Editing a minibinder against a Clostridium DUF6483 family protein

The binder covered a largely helical surface of the target, a DUF6483 family protein from Clostridium. Aliphatic side chains and an exposed phenylalanine formed much of this surface, with charged and polar groups around them.

Target sequence: MDIEKIIKDIGKVGAKVLLNKNEKKRESVEFGQVNSIEILKGVLKRLVEEKNYSKAEDILFNELENKTSEELYNIAVEFYNLLLEKSDDDLKGGNFSKEEAQQGLEDIKRFKK

Starting binder, 93 residues: NSEEEELEIDKEIWRRFLEYVRENARSLEEAEEAIVDFFRRLYEESREKAERLLNILMEVLLMMVEEGPEELSELIVRLARAIDKAKEILKAN

Predicted structure:
Amino acid sequence: MDIEKIIKDIGKVGAKVLLNKNEKKRESVEFGQVNSIEILKGVLKRLVEEKNYSKAEDILFNELENKTSEELYNIAVEFYNLLLEKSDDDLKGGNFSKEEAQQGLEDIKRFKK
Amino acid sequence: NSEEEELEIDKEIWRRFLEYVRENARSLEEAEEAIVDFFRRLYEESREKAERLLNILMEVLLMMVEEGPEELSELIVRLARAIDKAKEILKAN
């Protein structure tokens, strides 16, 4: 991802956030409402719904390699089980396969505590 | 008027934030690091300024999750990680 595009995208959203604060209709965000695990779940769900299985897997592994936890491991197991419940046609439509999902489920065992 | 003063404070923090990340990152991974680094520097100036930035970042993140295109998925996860690290800086005072 190009850094100039990253800055442009973040900048646009930030301007919108600041405009909303000015209108006094701001919905304050409590520190506890933002949790990287819940954000990850949402991102993975969205990518799976869009059949972007390989990107979801890449993001998940990046998070597992960055930080291990029982909660994150359980999310990973749940992710692969969800993929294994899909039809072969659904996975093929996203350039994925049950064999790849099975391999992923095996691969994450190194993060198990 | 008081609200205009608050907005100007937030706008300046946001401007400084964007400039710092632009000058100190060439990739998404470096952007995550630059965000945390700028937050730490801002905290050294004033805890209140750091808390203002954190609030802006959290609102930005939630808006990106809700309304952003799929191509922002890695940025969203990286920003969430940076926010978690910023929260830890505030707790370690």
């Amino acid at each position: 991802m190009d850094i100039e595009k990253i800055i442009k995208d973040i900048g646009k959203v930030g301007a919108k956030v600041l405009l909303n604060k000015n209108e006094k209709k701001r919905e304050s965000v409590e520190f506890g409402q933002v949790n990287s695990i819940e954000i990850l779940k949402g991102v993975l769900k969205r990518l799976v719904e869009e059949k972007n299985y390989s990107k979801a897997e890449d993001i998940l592994f990046n998070e597992l390699e960055n930080k291990t936890s029982e909660e994150l491991y359980n999310i990973a197991v749940e992710f692969y089980n969800l993929l294994l419940e899909k039809s072969d046609d659904d996975l093929k439509g996203g350039n994925f396969s049950k064999e790849e999902a099975q391999q992923g489920l095996e691969d994450i065992k190194r993060f198990k505590k | 008027n008081s609200e205009e003063e608050e907005l100007e404070i937030d706008k300046e923090i946001w401007r400084r934030f964007l400039e710092y990340v632009r000058e100190n990152a060439r990739s998404l991974e470096e952007a995550e690091e630059a965000i945390v680094d700028f937050f730490r520097r801002l905290y050294e100036e004033s805890r209140e300024k750091a808390e203002r930035l954190l609030n802006i970042l959290m609102e930005v993140l939630l808006m990106m999750v809700e309304e952003g295109p799929e191509e922002l998925s890695e940025l969203i996860v990286r920003l969430a990680r940076a926010i978690d690290k910023a929260k830890e800086i505030l707790k370690a005072n």

Binder helices 1 and 3 lay against the target stretch from I7 to L18. Helices 3 and 4 also covered a second region, including target F31, V34, I39 and V43. Each variant was compared with its parent, the best design at that point, and all edited positions belong to the binder. Every structure and binding effect was predicted by computer rather than measured.

Variant 1. E3Q, L7A and E67P were made together. Binder E3 and E67 had formed salt bridges with target K24 and K16, respectively, while L7 packed against target L18 and N22. The combination was predicted to be tolerated, and the parent was kept. Q3 and P67 only grazed the target, and A7 retained target N22, suggesting that these salt bridges contributed little.

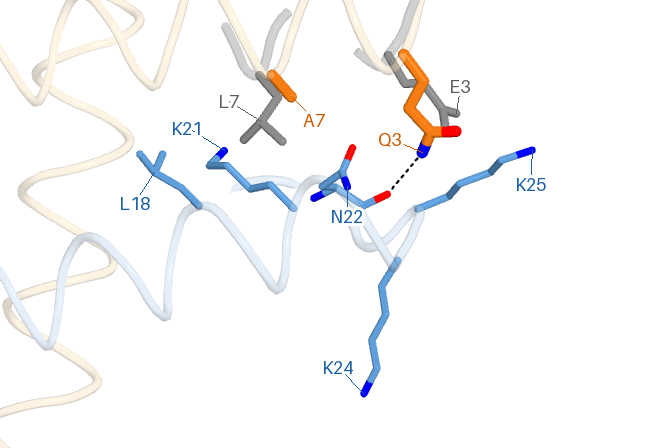
E3Q and L7A near target L18, N22 and K24, with old side chains gray, new ones orange and target residues blue. Only one of the repeated predictions is pictured each time, with dashes for its possible hydrogen bonds; some don't hold up in repeat predictions, and the text doesn't count them.

Variant 2. This variant combined F17Y, L72K and K87Y. Binder F17 had brushed target I10, L72 had rested on target D9, and K87 had hydrogen-bonded to the backbone of target F31 and V34. The set was predicted to be damaging. Y17 still made little contact, K72 paired with target D9, and Y87 lay against target F31 and Q33 without the backbone bonds. The new salt bridge was not enough, but no single edit could be blamed.

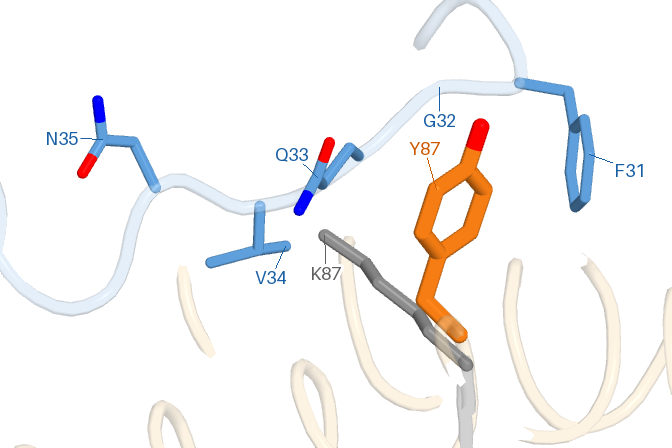
K87Y beside target F31, Q33 and V34.

Variant 3. E67M, V77L and K87T replaced the binder's partner for target K16, a valine touching target V43 and E63, and the backbone-bonding lysine. The prediction was that they were damaging. M67 and T87 made little or no lasting contact, while L77 met target L40 and I59 instead. Binder I76 also left target V43, so poorer packing there may have contributed.

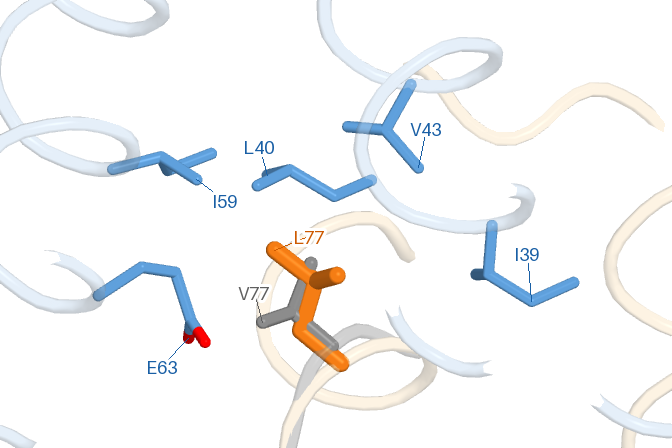
V77L among target L40, V43, I59 and E63.

Variant 4. L7Y, M63L and K87W came next. Binder L7 had touched target L18 and N22, M63 had spanned target V13, K16 and V17, and K87 had bonded to the loop around target F31. These edits were predicted to be tolerated but did not displace the parent. Y7 added target L19, L63 lost target V17, and W87 hydrogen-bonded to target Q33. Gains and losses may have balanced.

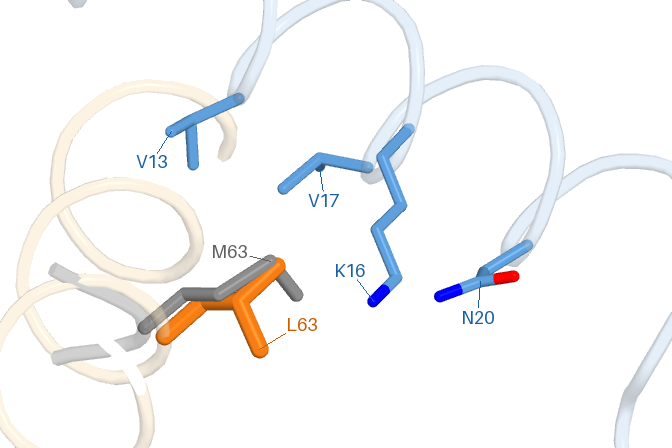
M63L facing target V13, K16 and V17.

Variant 5. E67Q alone neutralized the binder side chain that had paired with target K16. It was predicted to be tolerated, leaving the parent in place. Q67 hydrogen-bonded to the same lysine, so a negative charge appeared unnecessary here.

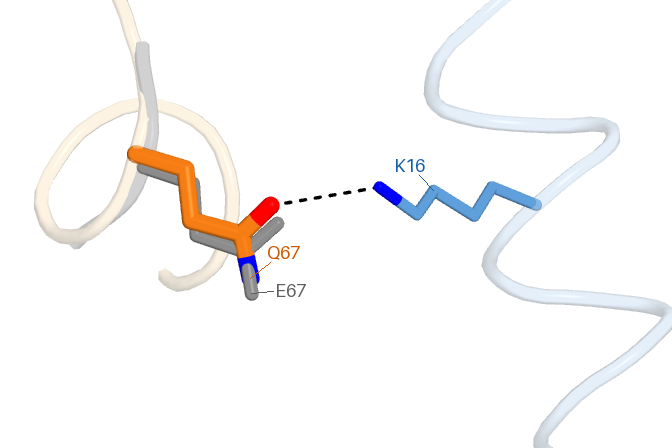
E67Q next to target K16.

Variant 6. M58P, L61K and E70Q were combined. Binder M58 had packed against target V29, F31 and V34, L61 against target I39, and E70 against target L47 and E50. The result was predicted to be severely damaging. P58 lost the methionine's packing, K61 reached the backbone of target V34, and Q70 kept similar neighbors. A proline within helix 3 and a charge beside target I39 were both plausible causes.

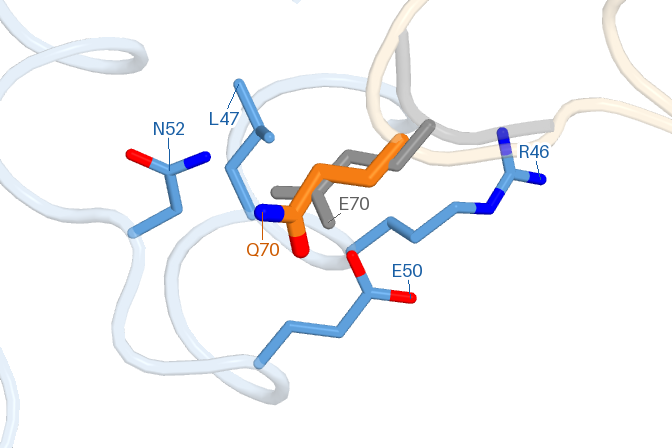
E70Q near target L47, E50 and N52.

Variant 7. L72D put an acidic residue in place of the binder leucine resting on target D9. The edit was predicted to be advantageous, and this variant became the parent. D72 stayed close to target D9, a like-charge pairing that could not explain the gain. However, binder A31, E71 and L75 picked up target I6, K5 and M1, respectively, while contacts with target V29 and F31 were lost. The binder may have settled more favorably against the target's N-terminus.

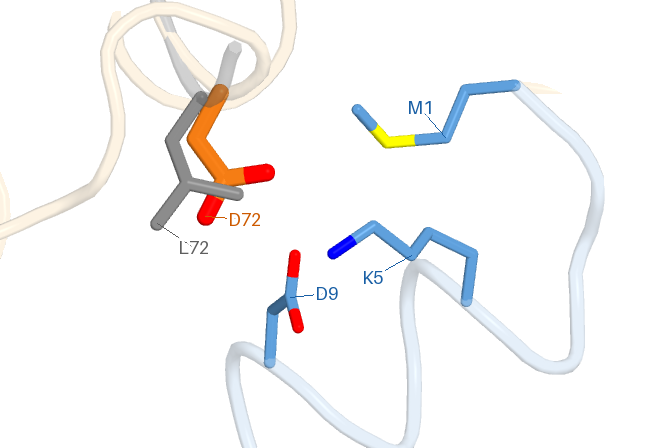
L72D beside target M1, K5 and D9.

Variant 8. L28F enlarged a side chain in binder helix 2 that packed against target I6. Predicted to be tolerated, it was not carried forward. F28 reached target M1 as well, but binder A31 lost target I6, perhaps cancelling any benefit.

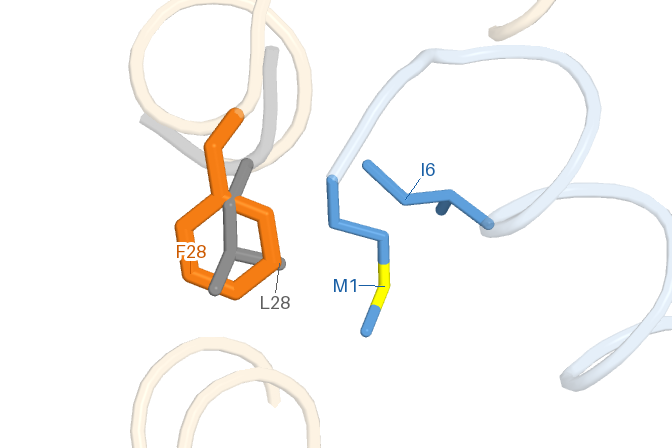
L28F with target M1 and I6.

Variant 9. E71L removed the binder glutamate that formed a salt bridge with target K5 and lay near target D9. This was predicted to be damaging. L71 packed against target D9, and binder E70 lost its hydrogen bond to target N52. Pairing with the lysine was probably worth more than relief from the nearby like charge.

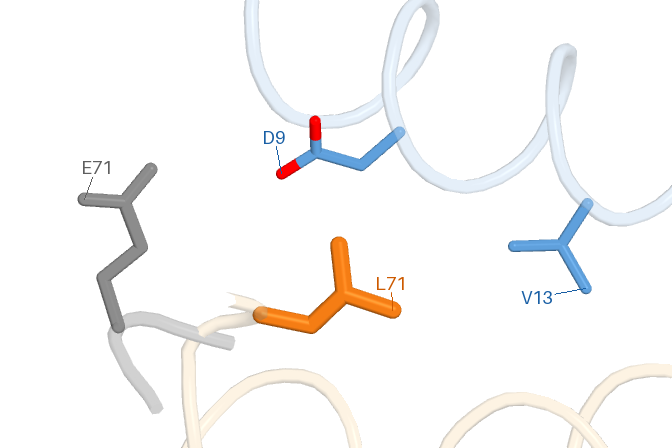
E71L near target D9 and V13, with the old binder superimposed on the new pose.

Variant 10. L62I changed the branching of a binder side chain touching target V34. The swap was predicted to be tolerated, and the parent stood. I62 contacted both target V29 and V34, suggesting that either aliphatic shape suited this patch.

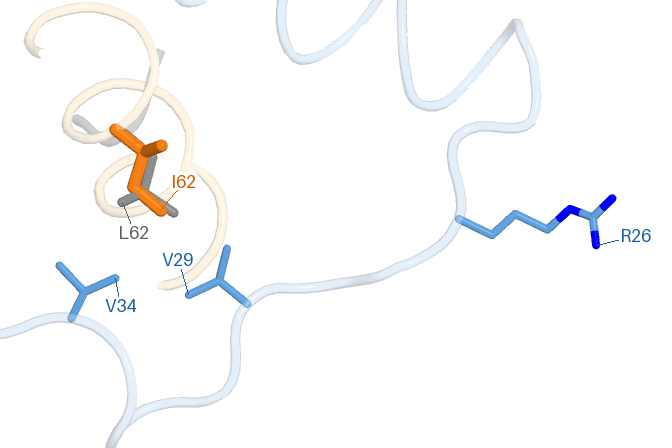
L62I against target V29 and V34.

Variant 11. L7I, K11A and E67R were introduced together. Binder L7 had packed on target L18, while K11 and E67 only skimmed target L18 and K16, respectively. Their joint effect was predicted to be damaging. I7 touched target N22 instead, A11 remained peripheral, and R67 placed a positive charge near target K16. Repulsion may have contributed, as may the loss of binder E71's packing on target K5.

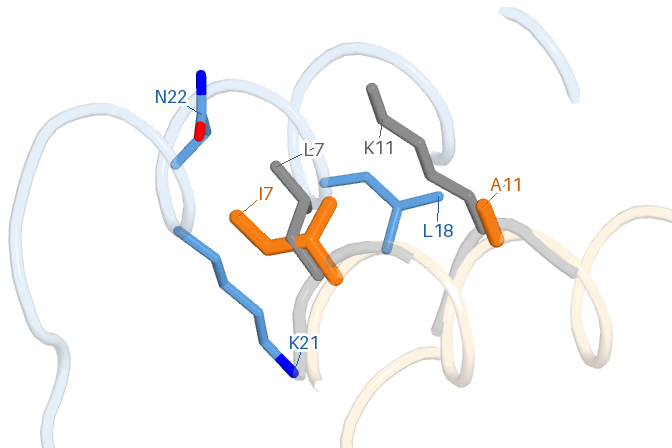
L7I and K11A near target L18, K21 and N22.

Variant 12. D72N exchanged the binder aspartate lying against target D9 for its neutral amide. The prediction showed it to be damaging. N72 made only glancing contacts, and binder A31 and E71 lost their packing on target I6 and K5. Of the residues tried here, aspartate apparently best supported this N-terminal arrangement, although the contacts did not show why.

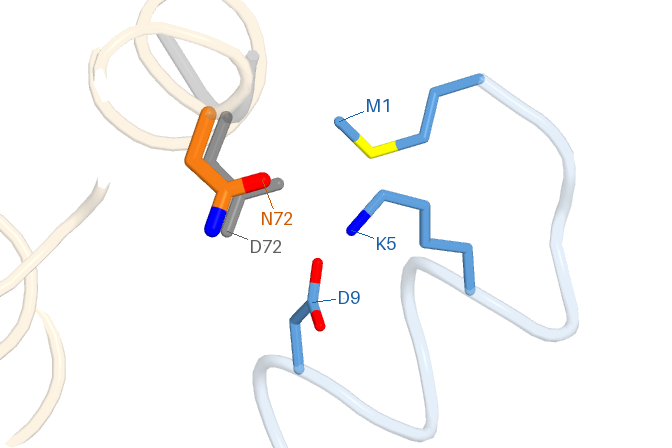
D72N beside target M1, K5 and D9.

Variant 13. L75V shortened a binder leucine that touched target M1, I6 and I10. It was predicted to be damaging. V75 kept the isoleucines but not M1, and the packing of binder A31 and E71 on the target again disappeared. This hydrophobic site seemed to need leucine's reach.

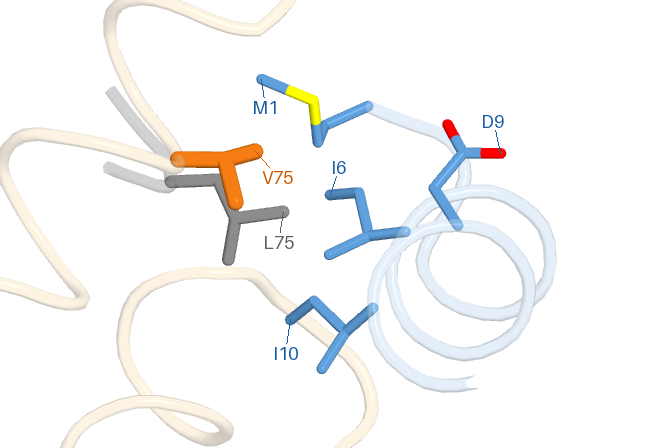
L75V among target M1, I6 and I10.

Variant 14. R26K, M63K and E70P were made at once. Binder R26 had grazed target I3, M63 had covered target V13, K16 and V17, and E70 had contacted target L47, N52 and the like-charged E50. The combination was predicted to be advantageous and became the parent. K26 remained marginal, K63 kept target V13, and P70 rested on target E50. Proline removed a likely repulsion and can suit the start of a helix, but its contribution was not isolated.

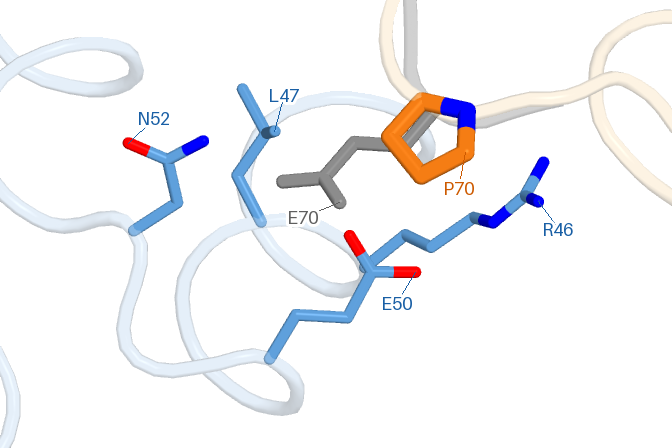
E70P near target L47, E50 and N52.

Variant 15. A80G deleted a binder methyl group that packed against target S36 and I39. This edit was predicted to be advantageous and was carried forward. G80 scarcely met target S36, and binder D10 lost a salt bridge to target R26, so the contacts offered no explanation. Although glycine usually destabilizes helices, it may have eased a tight fit here.

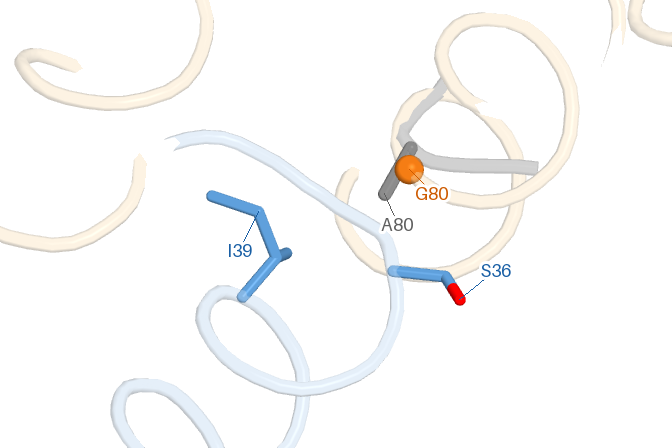
A80G facing target S36 and I39.

Variant 16. L28F was made again, in the current parent, where binder L28 still touched target I6. This time it was predicted to be damaging. F28 once more reached target M1, but binder L75 lost that methionine. The ring may have competed with the leucine in this background.

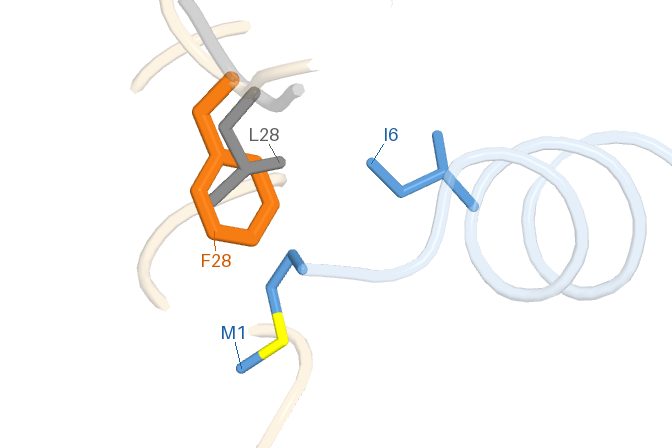
L28F alongside target M1 and I6.

Variant 17. L54V trimmed the binder leucine packed against target F31. The predicted effect was severely damaging. V54 had no stable contact with the target, probably being too short to reach the ring. Valine's lower helix propensity may also have mattered, since variant 7 had improved despite losing this contact.

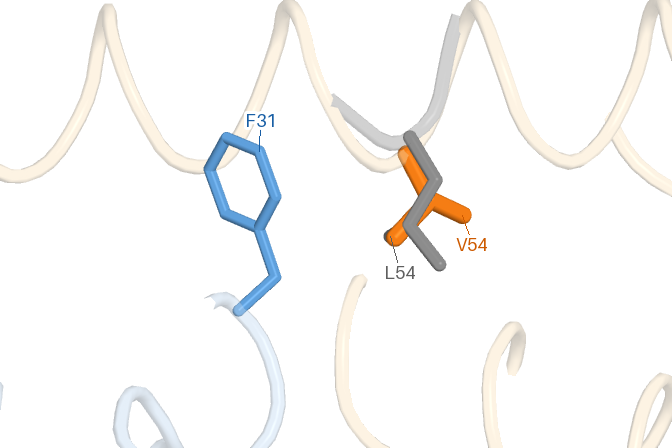
L54V next to target F31.

Variant 18. D10I, L75Y and G80K were combined. Binder D10 and G80 had only brushed target L18 and S36, respectively, whereas L75 packed against target M1, I6 and I10. Together the edits were predicted to be highly damaging. Binder I10 remained peripheral, Y75 traded target M1 and I10 for a hydrogen bond to target D9, and K80 formed a salt bridge with target E63. The new polar contacts probably could not offset lost hydrophobic packing and crowding near target I39.

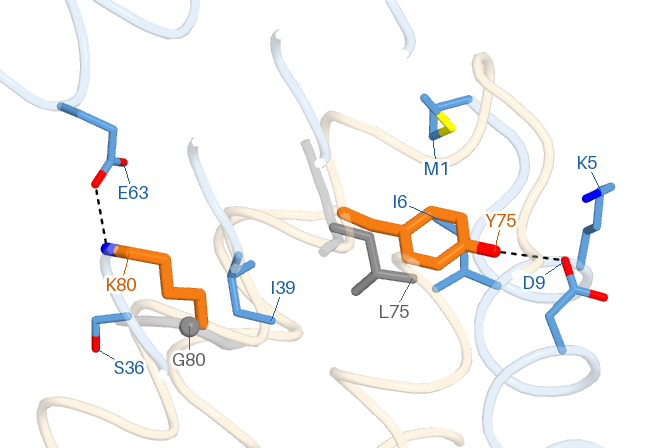
L75Y near target M1, I6 and D9, and G80K near target S36, I39 and E63.

Variant 19. This variant carried D10E, L61A and D84F. Binder D10 had grazed target L18, L61 had packed on target I39, and D84 had hydrogen-bonded to target S36, including its backbone. The set was predicted to be damaging. E10 paired with target K21 and A61 still touched target I39, but F84 made only faint contacts. Losing the hydrogen bonds was a likely cause, though the smaller side chain at 61 may have shared the blame.

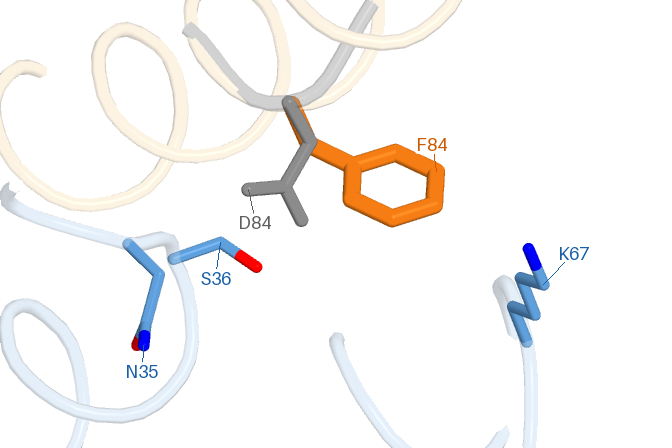
D84F near target N35, S36 and K67.

The best design was variant 15, carrying R26K, M63K, E70P, L72D and A80G. It was predicted to be far better than the starting binder, with a confidently modelled interface.

Final binder: NSEEEELEIDKEIWRRFLEYVRENAKSLEEAEEAIVDFFRRLYEESREKAERLLNILMEVLLKMVEEGPPEDSELIVRLGRAIDKAKEILKAN

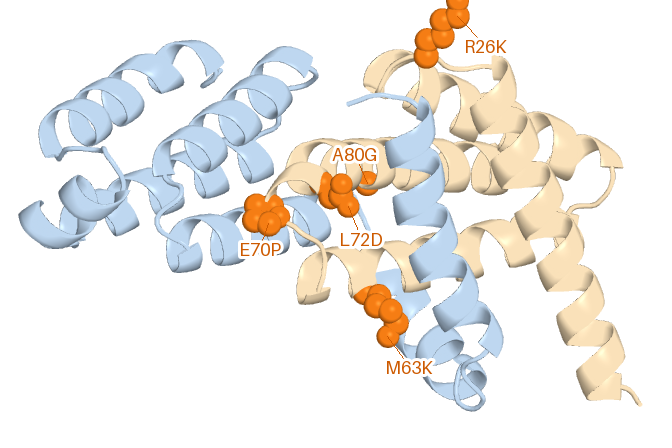
The final complex, with the target pale blue, the binder pale orange and side chains that differ from the start as orange spheres.

The predictions favored hydrophobic side chains of the right length on both regions of the target. Single edits supported leucine at binder 75, against target M1, I6 and I10, and at binder 54, against target F31; leucine or isoleucine served at 62. Binder W14, V60 and M64 covered the target's first helix, and M58, L61, V65, I76 and V77 covered the second region, although none of these was tested alone.

Around this packing, the predictions favored binder E71 opposite target K5, aspartate at 72 despite the neighboring target D9, and glycine at 80. Binder D84 bonding to target S36, and P70 in place of an acid near target E50, had support only from combined edits. Binder 67 needed no negative charge.

The predictions argued against valine at binder 54 or 75, removal of the charge at 71 or 72, and phenylalanine at 28 in the final background. Less directly, they disfavored proline within helix 3, lysine at 61, arginine facing target K16, and bulky residues at 75, 80 or 84.